User: What is the target, and where is the site?

Reply: The target is 50S ribosomal protein L29 from the Microgenomates group, a component of the large ribosomal subunit. The site is a largely helical surface where hydrophobic side chains lie among lysines and acidic residues.

User: The binder is a nanobody of 125 residues. Both chains are numbered sequentially, with no antibody numbering scheme.

Target: MLNSEKLKELKNKLKIYEEKLAKEMIGYGGVRHESAASEIKHDKVMVLRAMVFGLKEEIQKLEKNNS

Starting binder: QLQLQESGPGLVKPSETLSLTCTVSGGSISNINYNWGWIRQPPGKGLEWIGHIMYFGTTVYNPSLENRVTISVDTSKNQFSLKLSSVTAADTAVYYCARIPWDGIPPGEIDEDYRGQGTLVTVSS

In silico complex, binder last:
């Protein structure tokens, strides 16, 4: 797969995960421990943040190589 | 035909490191469409996601295990691995390796499309 095609796929994935993160941030209190629901919510937010960060880093790496 | 096979010791002593390897055949672990992960099921309990690795090497871990978990990949052998440090009896479970499509990742509900047969790891002195 060409780097330009790979870059397009990663940007689409990033957009999807940014939207998932934004949805989960609604009602997120920033703490884990208040209830089982807040622990699940916190864990979801943390995983989505990690996915977004990882996708951004790989996109930046590929853009640097293309320029 | 895609196959995933877990391997490693079935018995681990408390405080030591649990180490498992997943060998993938019939497909490449470098495929852009997939992530690769570890799931476990303690006796009589539900499945618990441990973590996964993206094809470009970035890892994502269950926050409750994050400090003890390492997932790595060896592309030359088409293998990925799990290390879970400082184990206790609570880490006794059937461990599965899995292929995870991108749309199968919201936290707390990993939707793998392929899973190995599983291997029981018992933590006992």
């Amino acid at each position: 797969m060409l780097n330009s095609e790979k870059l397009k796929e990663l940007k689409n994935k990033l957009k999807i995960y940014e939207e998932k993160l934004a949805k989960e941030m609604i009602g997120y209190g920033g703490v884990r421990h208040e209830s089982a629901a807040s622990e699940i919510k916190h864990d979801k937010v943390m995983v989505l943040r990690a996915m977004v960060f990882g996708l951004k880093e790989e996109i930046q790496k590929l853009e640097k190589n293309n320029s | 035909q895609l196959q995933l096979q877990e391997s490693g010791p079935g018995l681990v002593k408390p405080s030591e490191t649990l180490s498992l390897t997943c060998t993938v055949s019939g497909g490449s672990i470098s495929n852009i469409n997939y992530n690769w992960g570890w799931i476990r099921q303690p006796p009589g309990k539900g499945l618990e996601w441990i973590g996964h690795i993206m094809y470009f090497g970035t890892t994502v871990y269950n926050p409750s295990l994050e400090n003890r978990v390492t997932i790595s990949v060896d592309t030359s052998k088409n293998q990925f691995s799990l290390k879970l440090s400082s184990v206790t009896a609570a880490d006794t479970a059937v461990y599965y390796c899995a292929r995870i499509p991108w749309d199968g990742i919201p936290p707390g509900e990993i939707d793998e499309d392929y899973r190995g047969q599983g291997t029981l790891v018992t933590v006992s002195s």

What kind of evidence is there?

Reply: Every structure and binding effect here is predicted, and none is measured. Each step edits the parent, meaning the best design so far.

User: Step 1 is I105K, in CDR3. The binder's Ile105 rests against target Met51 and makes a backbone hydrogen bond to target Tyr17. Does predicted binding improve on the parent's?

Reply: No, it declines sharply. The variant has no reliable pose, so its contacts are unknown. A likely reason is the cost of putting a charge against a hydrophobic surface. Ile105 stays.

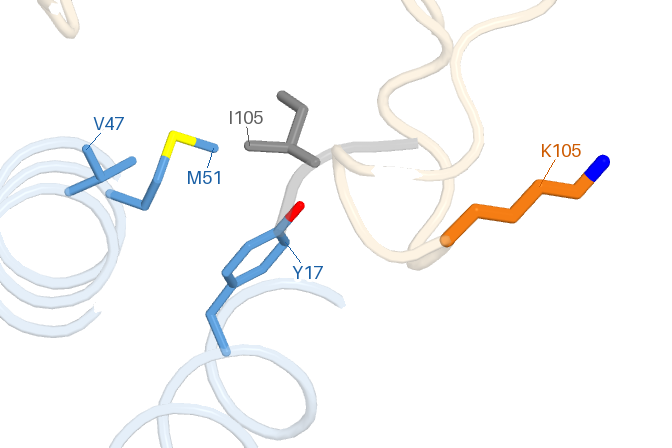
I105K is laid onto the parent's pose near target Tyr17, Val47 and Met51, with the old side chain gray, the new one orange and target residues blue. Each close-up shows one of several predicted models, with close polar atoms joined by dashes; a bond that most other predictions lack is treated as absent in the text.

User: The binder's Gly108, in CDR3, has no consistent target contact. Is predicted binding up, down or flat after G108F?

Reply: Up, and G108F is carried forward. Phe108 has no consistent contact either, but the pose shifts. Binder Trp49 and Asn62 meet target Met46, and binder Ile32 gains a backbone hydrogen bond to target Lys13, while some contacts with target Lys6, Asp43 and Val47 go. The benefit seems indirect, perhaps because replacing glycine restricts the loop's shape.

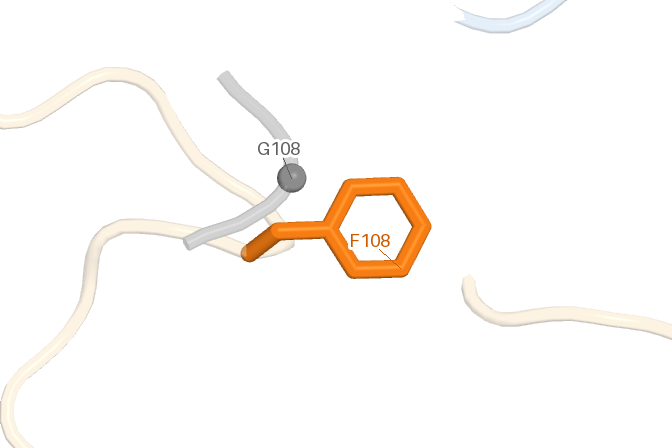
G108F is shown with no target residue close enough to draw.

User: Binder Ile105 now lies against target Lys44, Val47 and Leu48. If I105L were the only change, would predicted binding stay the same?

Reply: No, it would decrease, so the parent stands. Leu105 keeps target Lys44 and Leu48 but misses Val47, and new contacts elsewhere with target Met1 and Leu55 do not compensate. Leucine is similarly hydrophobic but branches farther from the backbone, which suggests that shape matters here.

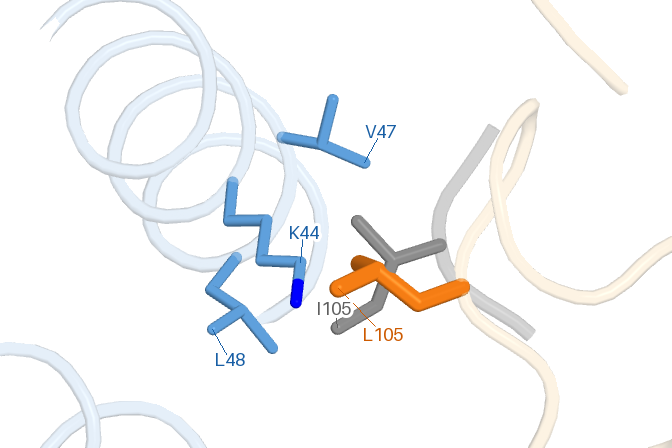
I105L is shown with target Lys44, Val47 and Leu48.

User: Glu109, in the binder's CDR3, only grazes target Lys44. Does E109F make the binder less effective in the predictions?

Reply: Yes, far less effective, and Glu109 is kept. No dependable pose emerges. So light a contact does not explain so large a loss, though the glutamate may offer a longer-range attraction to the lysine or support the loop.

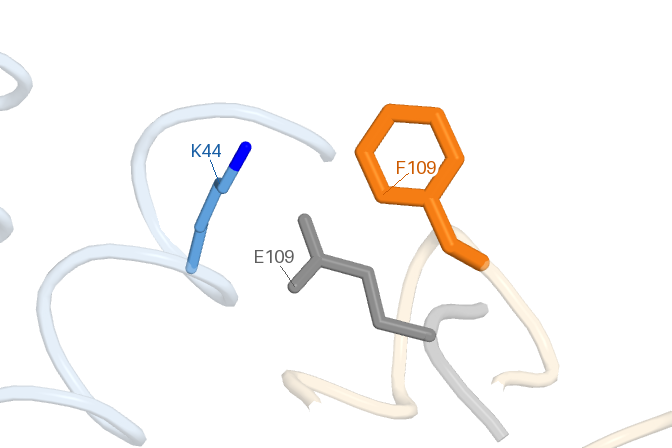
E109F is shown beside target Lys44.

User: Back at binder Ile105, which touches target Lys44, Val47 and Leu48, what is the verdict on I105F?

Reply: Unfavorable: predicted binding is weaker, and the edit is dropped. Phe105 keeps target Val47 and Leu48 but trades Lys44 for Tyr17, and binder Asn62 leaves target Met46. The broad ring probably fits this patch less well than compact isoleucine.

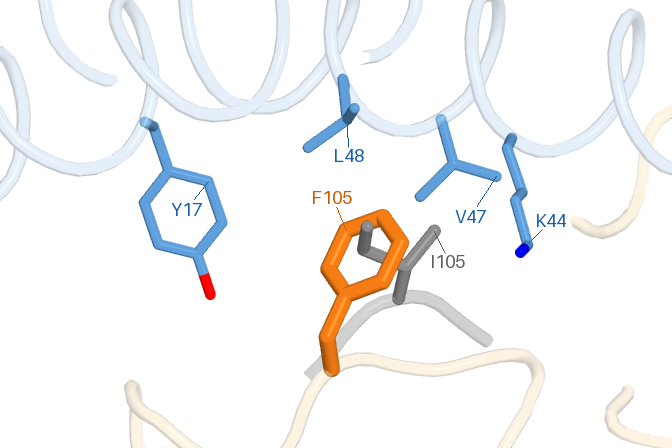
I105F is shown among target Tyr17, Lys44, Val47 and Leu48.

User: The neighboring binder residue, Pro106, sits on target Val47. Does P106L improve predicted binding?

Reply: No, it declines, so proline stays. Leu106 touches target Lys44 instead. Binder His52 loses target Met51, and binder Ile32 loses its hydrogen bond to target Lys13. Proline restricts the backbone, so it may hold CDR3 in a shape that seats the other loops too.

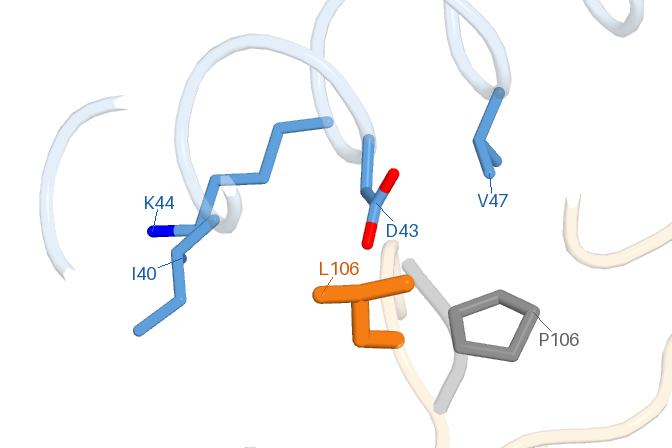
P106L is shown with target Ile40, Asp43, Lys44 and Val47.

User: Binder Asp103, also in CDR3, just brushes target Tyr17 and Lys20. Up, down or flat after D103T?

Reply: Predicted binding is down, and the parent is unchanged. The binder adopts a different pose, in which Thr103 makes a backbone hydrogen bond to target Arg49. That rearrangement suggests aspartate helps set the original pose despite touching so little.

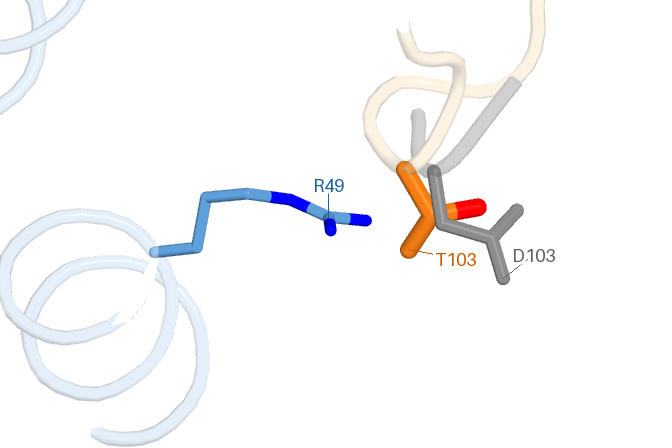
D103T is shown near target Arg49, with the parent laid onto the new pose.

User: Suppose D103L alone replaces that aspartate at the edge of target Tyr17 and Lys20. Would binding be expected to hold steady?

Reply: No, it would be expected to fall steeply, and the edit is set aside. The variant cannot be placed with confidence. Leucine is roughly aspartate's size but has no charge or side-chain hydrogen bonding, so those properties may be what counts.

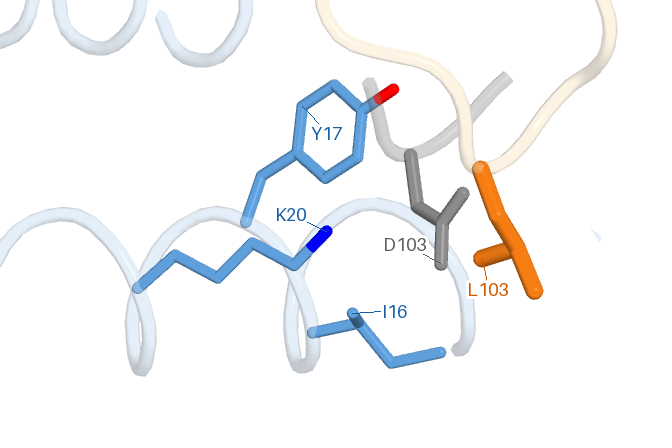
D103L is shown with target Ile16, Tyr17 and Lys20.

User: D103G removes the side chain from that same spot near target Tyr17 and Lys20. Does it leave the binder less effective?

Reply: Yes, predicted binding is far weaker, again without a reliable pose, and Asp103 remains. Threonine, leucine and glycine all lack its carboxylate, which might brace the loop or attract target Lys20. The contacts alone cannot settle this.

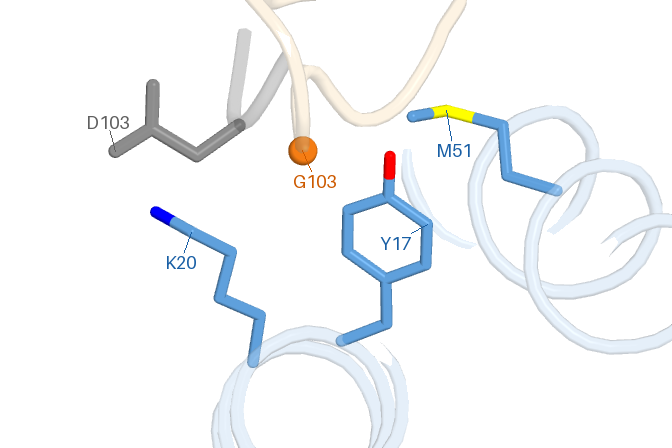
D103G is laid onto the parent's pose near target Tyr17, Lys20 and Met51.

User: Trp102, in the binder's CDR3, lies across target Lys13, Ile16 and Tyr17, with a backbone hydrogen bond to Tyr17. What is the verdict on W102P?

Reply: Strongly unfavorable: computed binding is much weaker, so tryptophan stays. No trustworthy pose is found. Proline removes a large aromatic surface and the backbone NH while constraining the loop, and any of these could contribute.

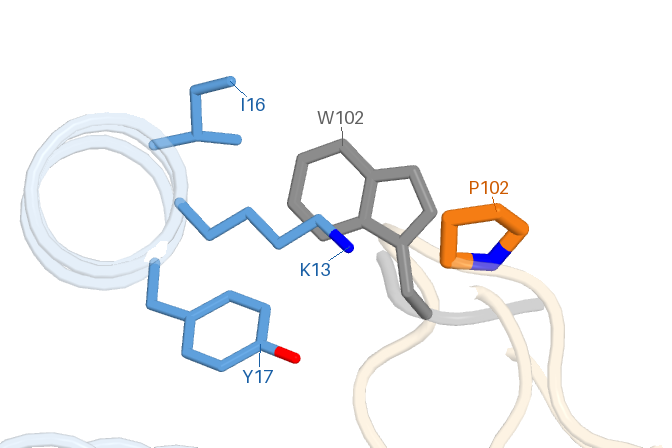
W102P is laid onto the parent's pose beside target Lys13, Ile16 and Tyr17.

User: In CDR2, binder Phe56 contacts target Leu10, Leu55 and Glu58. Does F56L bind better than the parent?

Reply: Yes, predicted binding improves, and F56L joins G108F in the parent. Leu56 lies against target Glu58, Lys61 and Leu62 and makes backbone hydrogen bonds to Glu58 and Lys61. Binder Ile32 picks up target Lys6 and Leu10 but loses its bond to Lys13, and binder Trp102 loses its packing against target Tyr17. The smaller side chain probably lets CDR2 settle where its backbone can reach polar partners.

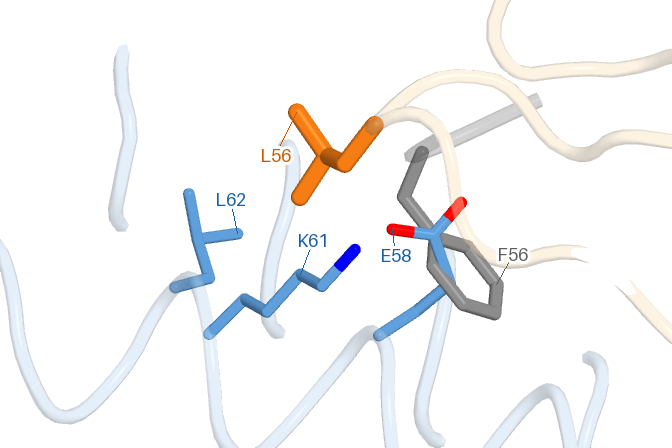
F56L is shown with target Glu58, Lys61 and Leu62, with the parent laid onto the new pose.

User: Binder Tyr34, in CDR1, scarcely reaches target Lys13. Does Y34Q send predicted binding up, down or nowhere?

Reply: Down, so Tyr34 is retained. Gln34 has no lasting target contact. Binder Asp103 gains a backbone hydrogen bond to target Tyr17, but binder Tyr55, Thr58 and Phe108 lose packing against target Lys6, Glu58 and Ile40, respectively. These scattered losses suggest the ring supports the arrangement of the loops.

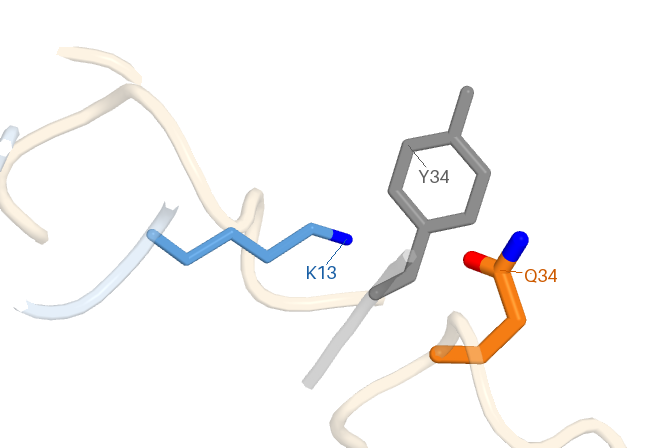
Y34Q is shown beside target Lys13.

User: Also in CDR1, binder Ile32 rests on target Lys6 and Leu10. With I32L as the only difference, would predicted binding remain the same?

Reply: Yes, about the same, and the parent keeps isoleucine. Leu32 touches those same residues, so this spot appears to accept either branching pattern.

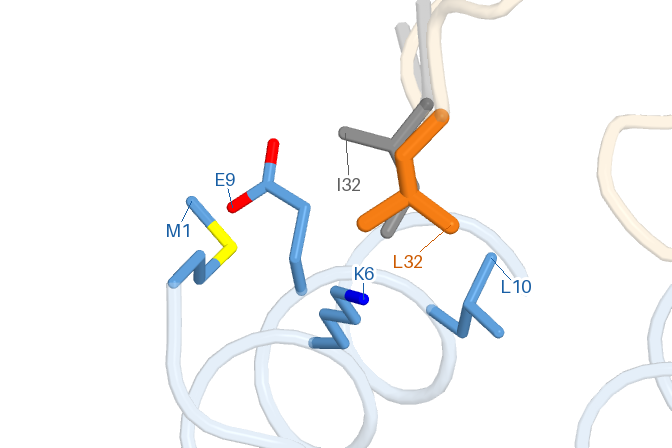
I32L is shown with target Met1, Lys6, Glu9 and Leu10.

User: Binder Gly104, in CDR3, makes a backbone hydrogen bond to target Tyr17. Does G104Q make the binder less effective?

Reply: No, it is predicted to be more effective, and this becomes the parent. Gln104 keeps the same bond, and the gains lie elsewhere. Binder Ile32 and Asn33 form hydrogen bonds to target Lys13, and binder Gly57 makes a backbone hydrogen bond to target Glu58, although binder Leu56 stops packing against target Lys61. A less flexible CDR3 may steady the whole interface.

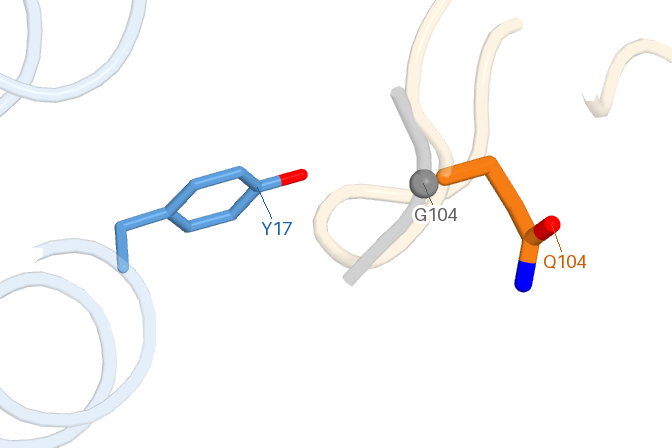
G104Q is shown beside target Tyr17.

User: In this parent, binder Ile105 still touches target Lys44, Val47 and Leu48. What is the verdict on I105L here?

Reply: Unfavorable: modelled binding weakens, and Ile105 stays. Leu105 holds only target Leu48, and binder Trp49 loses target Met46, despite gains at target Lys6 and Lys61. Leucine misses target Val47 in both backgrounds, which supports the idea that isoleucine's shape suits this patch.

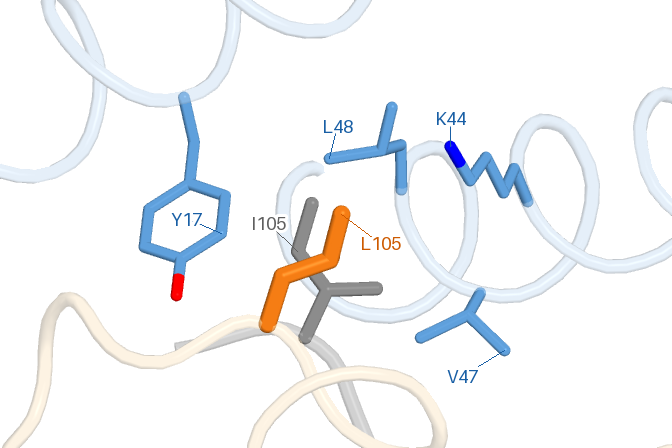
I105L is shown with target Tyr17, Lys44, Val47 and Leu48.

User: Binder Thr58, in CDR2, lies against target Glu57 and Glu58. It has a backbone hydrogen bond to Glu58 and further hydrogen bonds to target Glu58 and Lys61. Does T58N improve predicted binding?

Reply: No, it declines, and threonine is kept. Asn58 retains the backbone bond and the bond to target Lys61, but loses the other bond to Glu58 and trades target Glu57 for Gly54. Other CDR2 residues gain contacts, while the binder's framework loses some with target Met46 and Ala50. Threonine's hydroxyl seems better placed for these charged partners than the longer amide.

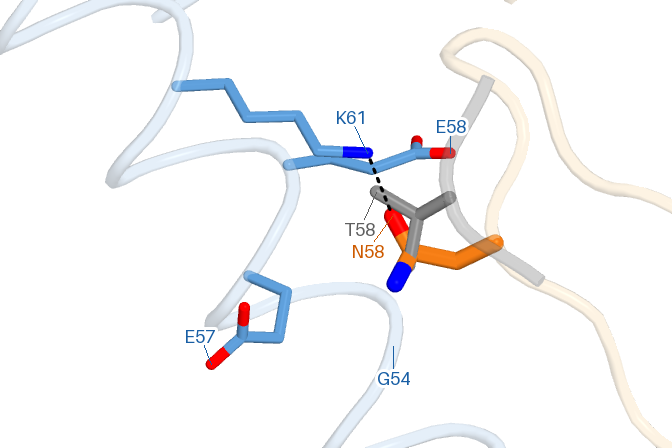
T58N is shown with target Gly54, Glu57, Glu58 and Lys61.

User: Binder Trp102 currently covers target Lys13, Ile16 and Tyr17, with its backbone bond to Tyr17. Up, down or flat after W102F?

Reply: Down in the predictions, so the edit is not kept. Phe102 preserves the bond and the contacts with target Lys13 and Ile16, but no longer packs against Tyr17. Binder Ile32 also loses its bond to target Lys13. Tryptophan's larger ring system probably spans this stretch of helix better.

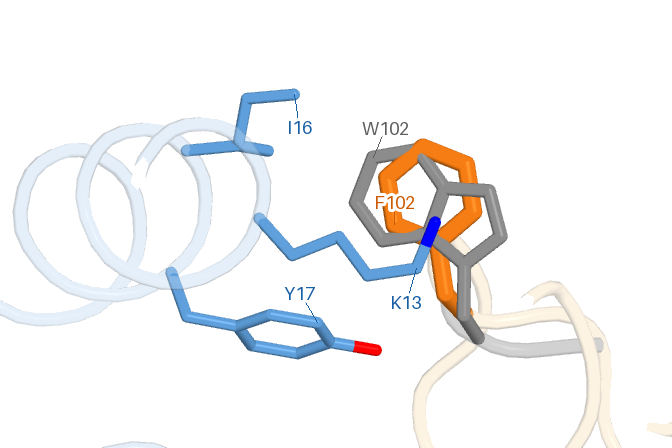
W102F is shown with target Lys13, Ile16 and Tyr17.

User: Binder Tyr55, in CDR2, leans on target Lys6 and makes a backbone hydrogen bond to target Glu58. Would Y55F alone leave predicted binding unchanged?

Reply: Yes, roughly unchanged, and the parent keeps tyrosine. Phe55 makes the same contacts, suggesting that the hydroxyl adds little.

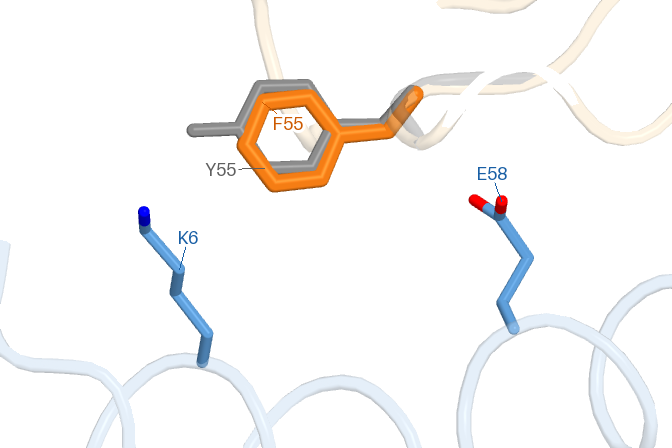
Y55F is shown with target Lys6 and Glu58.

User: Binder Leu56 touches target Glu58 and Leu62, with backbone hydrogen bonds to target Glu58 and Lys61. Does L56F make the binder less effective?

Reply: Yes, predicted binding is weaker, so Leu56 stays. Phe56 lies on target Gly54, Leu55 and Glu58 without those bonds. The pose shifts, and binder Trp49 loses target Met46 and Ala50. This mirrors F56L and suggests again that the ring keeps the CDR2 backbone from its polar partners.

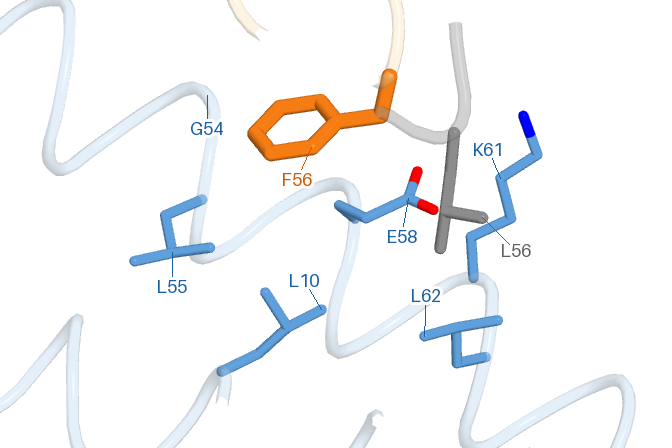
L56F is shown with target Leu10, Gly54, Leu55, Glu58, Lys61 and Leu62.

User: Which design ranks highest overall?

Reply: The one carrying F56L+G104Q+G108F. Its predicted binding is far better than the starting binder's, though confidence in the modelled interface is only moderate.

Final binder: QLQLQESGPGLVKPSETLSLTCTVSGGSISNINYNWGWIRQPPGKGLEWIGHIMYLGTTVYNPSLENRVTISVDTSKNQFSLKLSSVTAADTAVYYCARIPWDQIPPFEIDEDYRGQGTLVTVSS

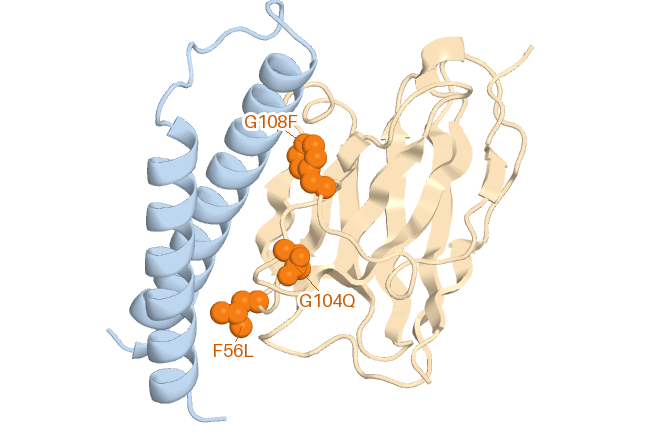
The whole final complex is shown with the target pale blue, the binder pale orange and the side chains changed by F56L+G104Q+G108F as orange spheres.

User: What does this target want from a binder?

Reply: The predictions favor a CDR3 with closely fitted hydrophobic side chains: tryptophan at 102 across target Lys13, Ile16 and Tyr17, isoleucine at 105 against target Lys44, Val47 and Leu48, and proline at 106 on Val47. They also prefer binder Gln104 and Phe108 to glycines, possibly for loop shape, and in the final design Phe108 reaches target Asp43 and Lys44.

In CDR2, they favor leucine at 56 and threonine at 58, within a hydrogen-bond network around target Glu58 and Lys61. Binder Ile32 and Asn33 engage target Lys13, while the binder's framework Trp49 covers target Met46, Val47 and Ala50. Leucine at binder position 32 and phenylalanine at 55 are tolerated.

In the binder, the predictions argue against lysine, leucine or phenylalanine at 105, a smaller residue at 102, leucine at 106, phenylalanine at 56 and asparagine at 58. They also favor keeping binder Tyr34, Asp103 and Glu109, which hardly touch the target, yet whose every tested replacement lowers predicted binding.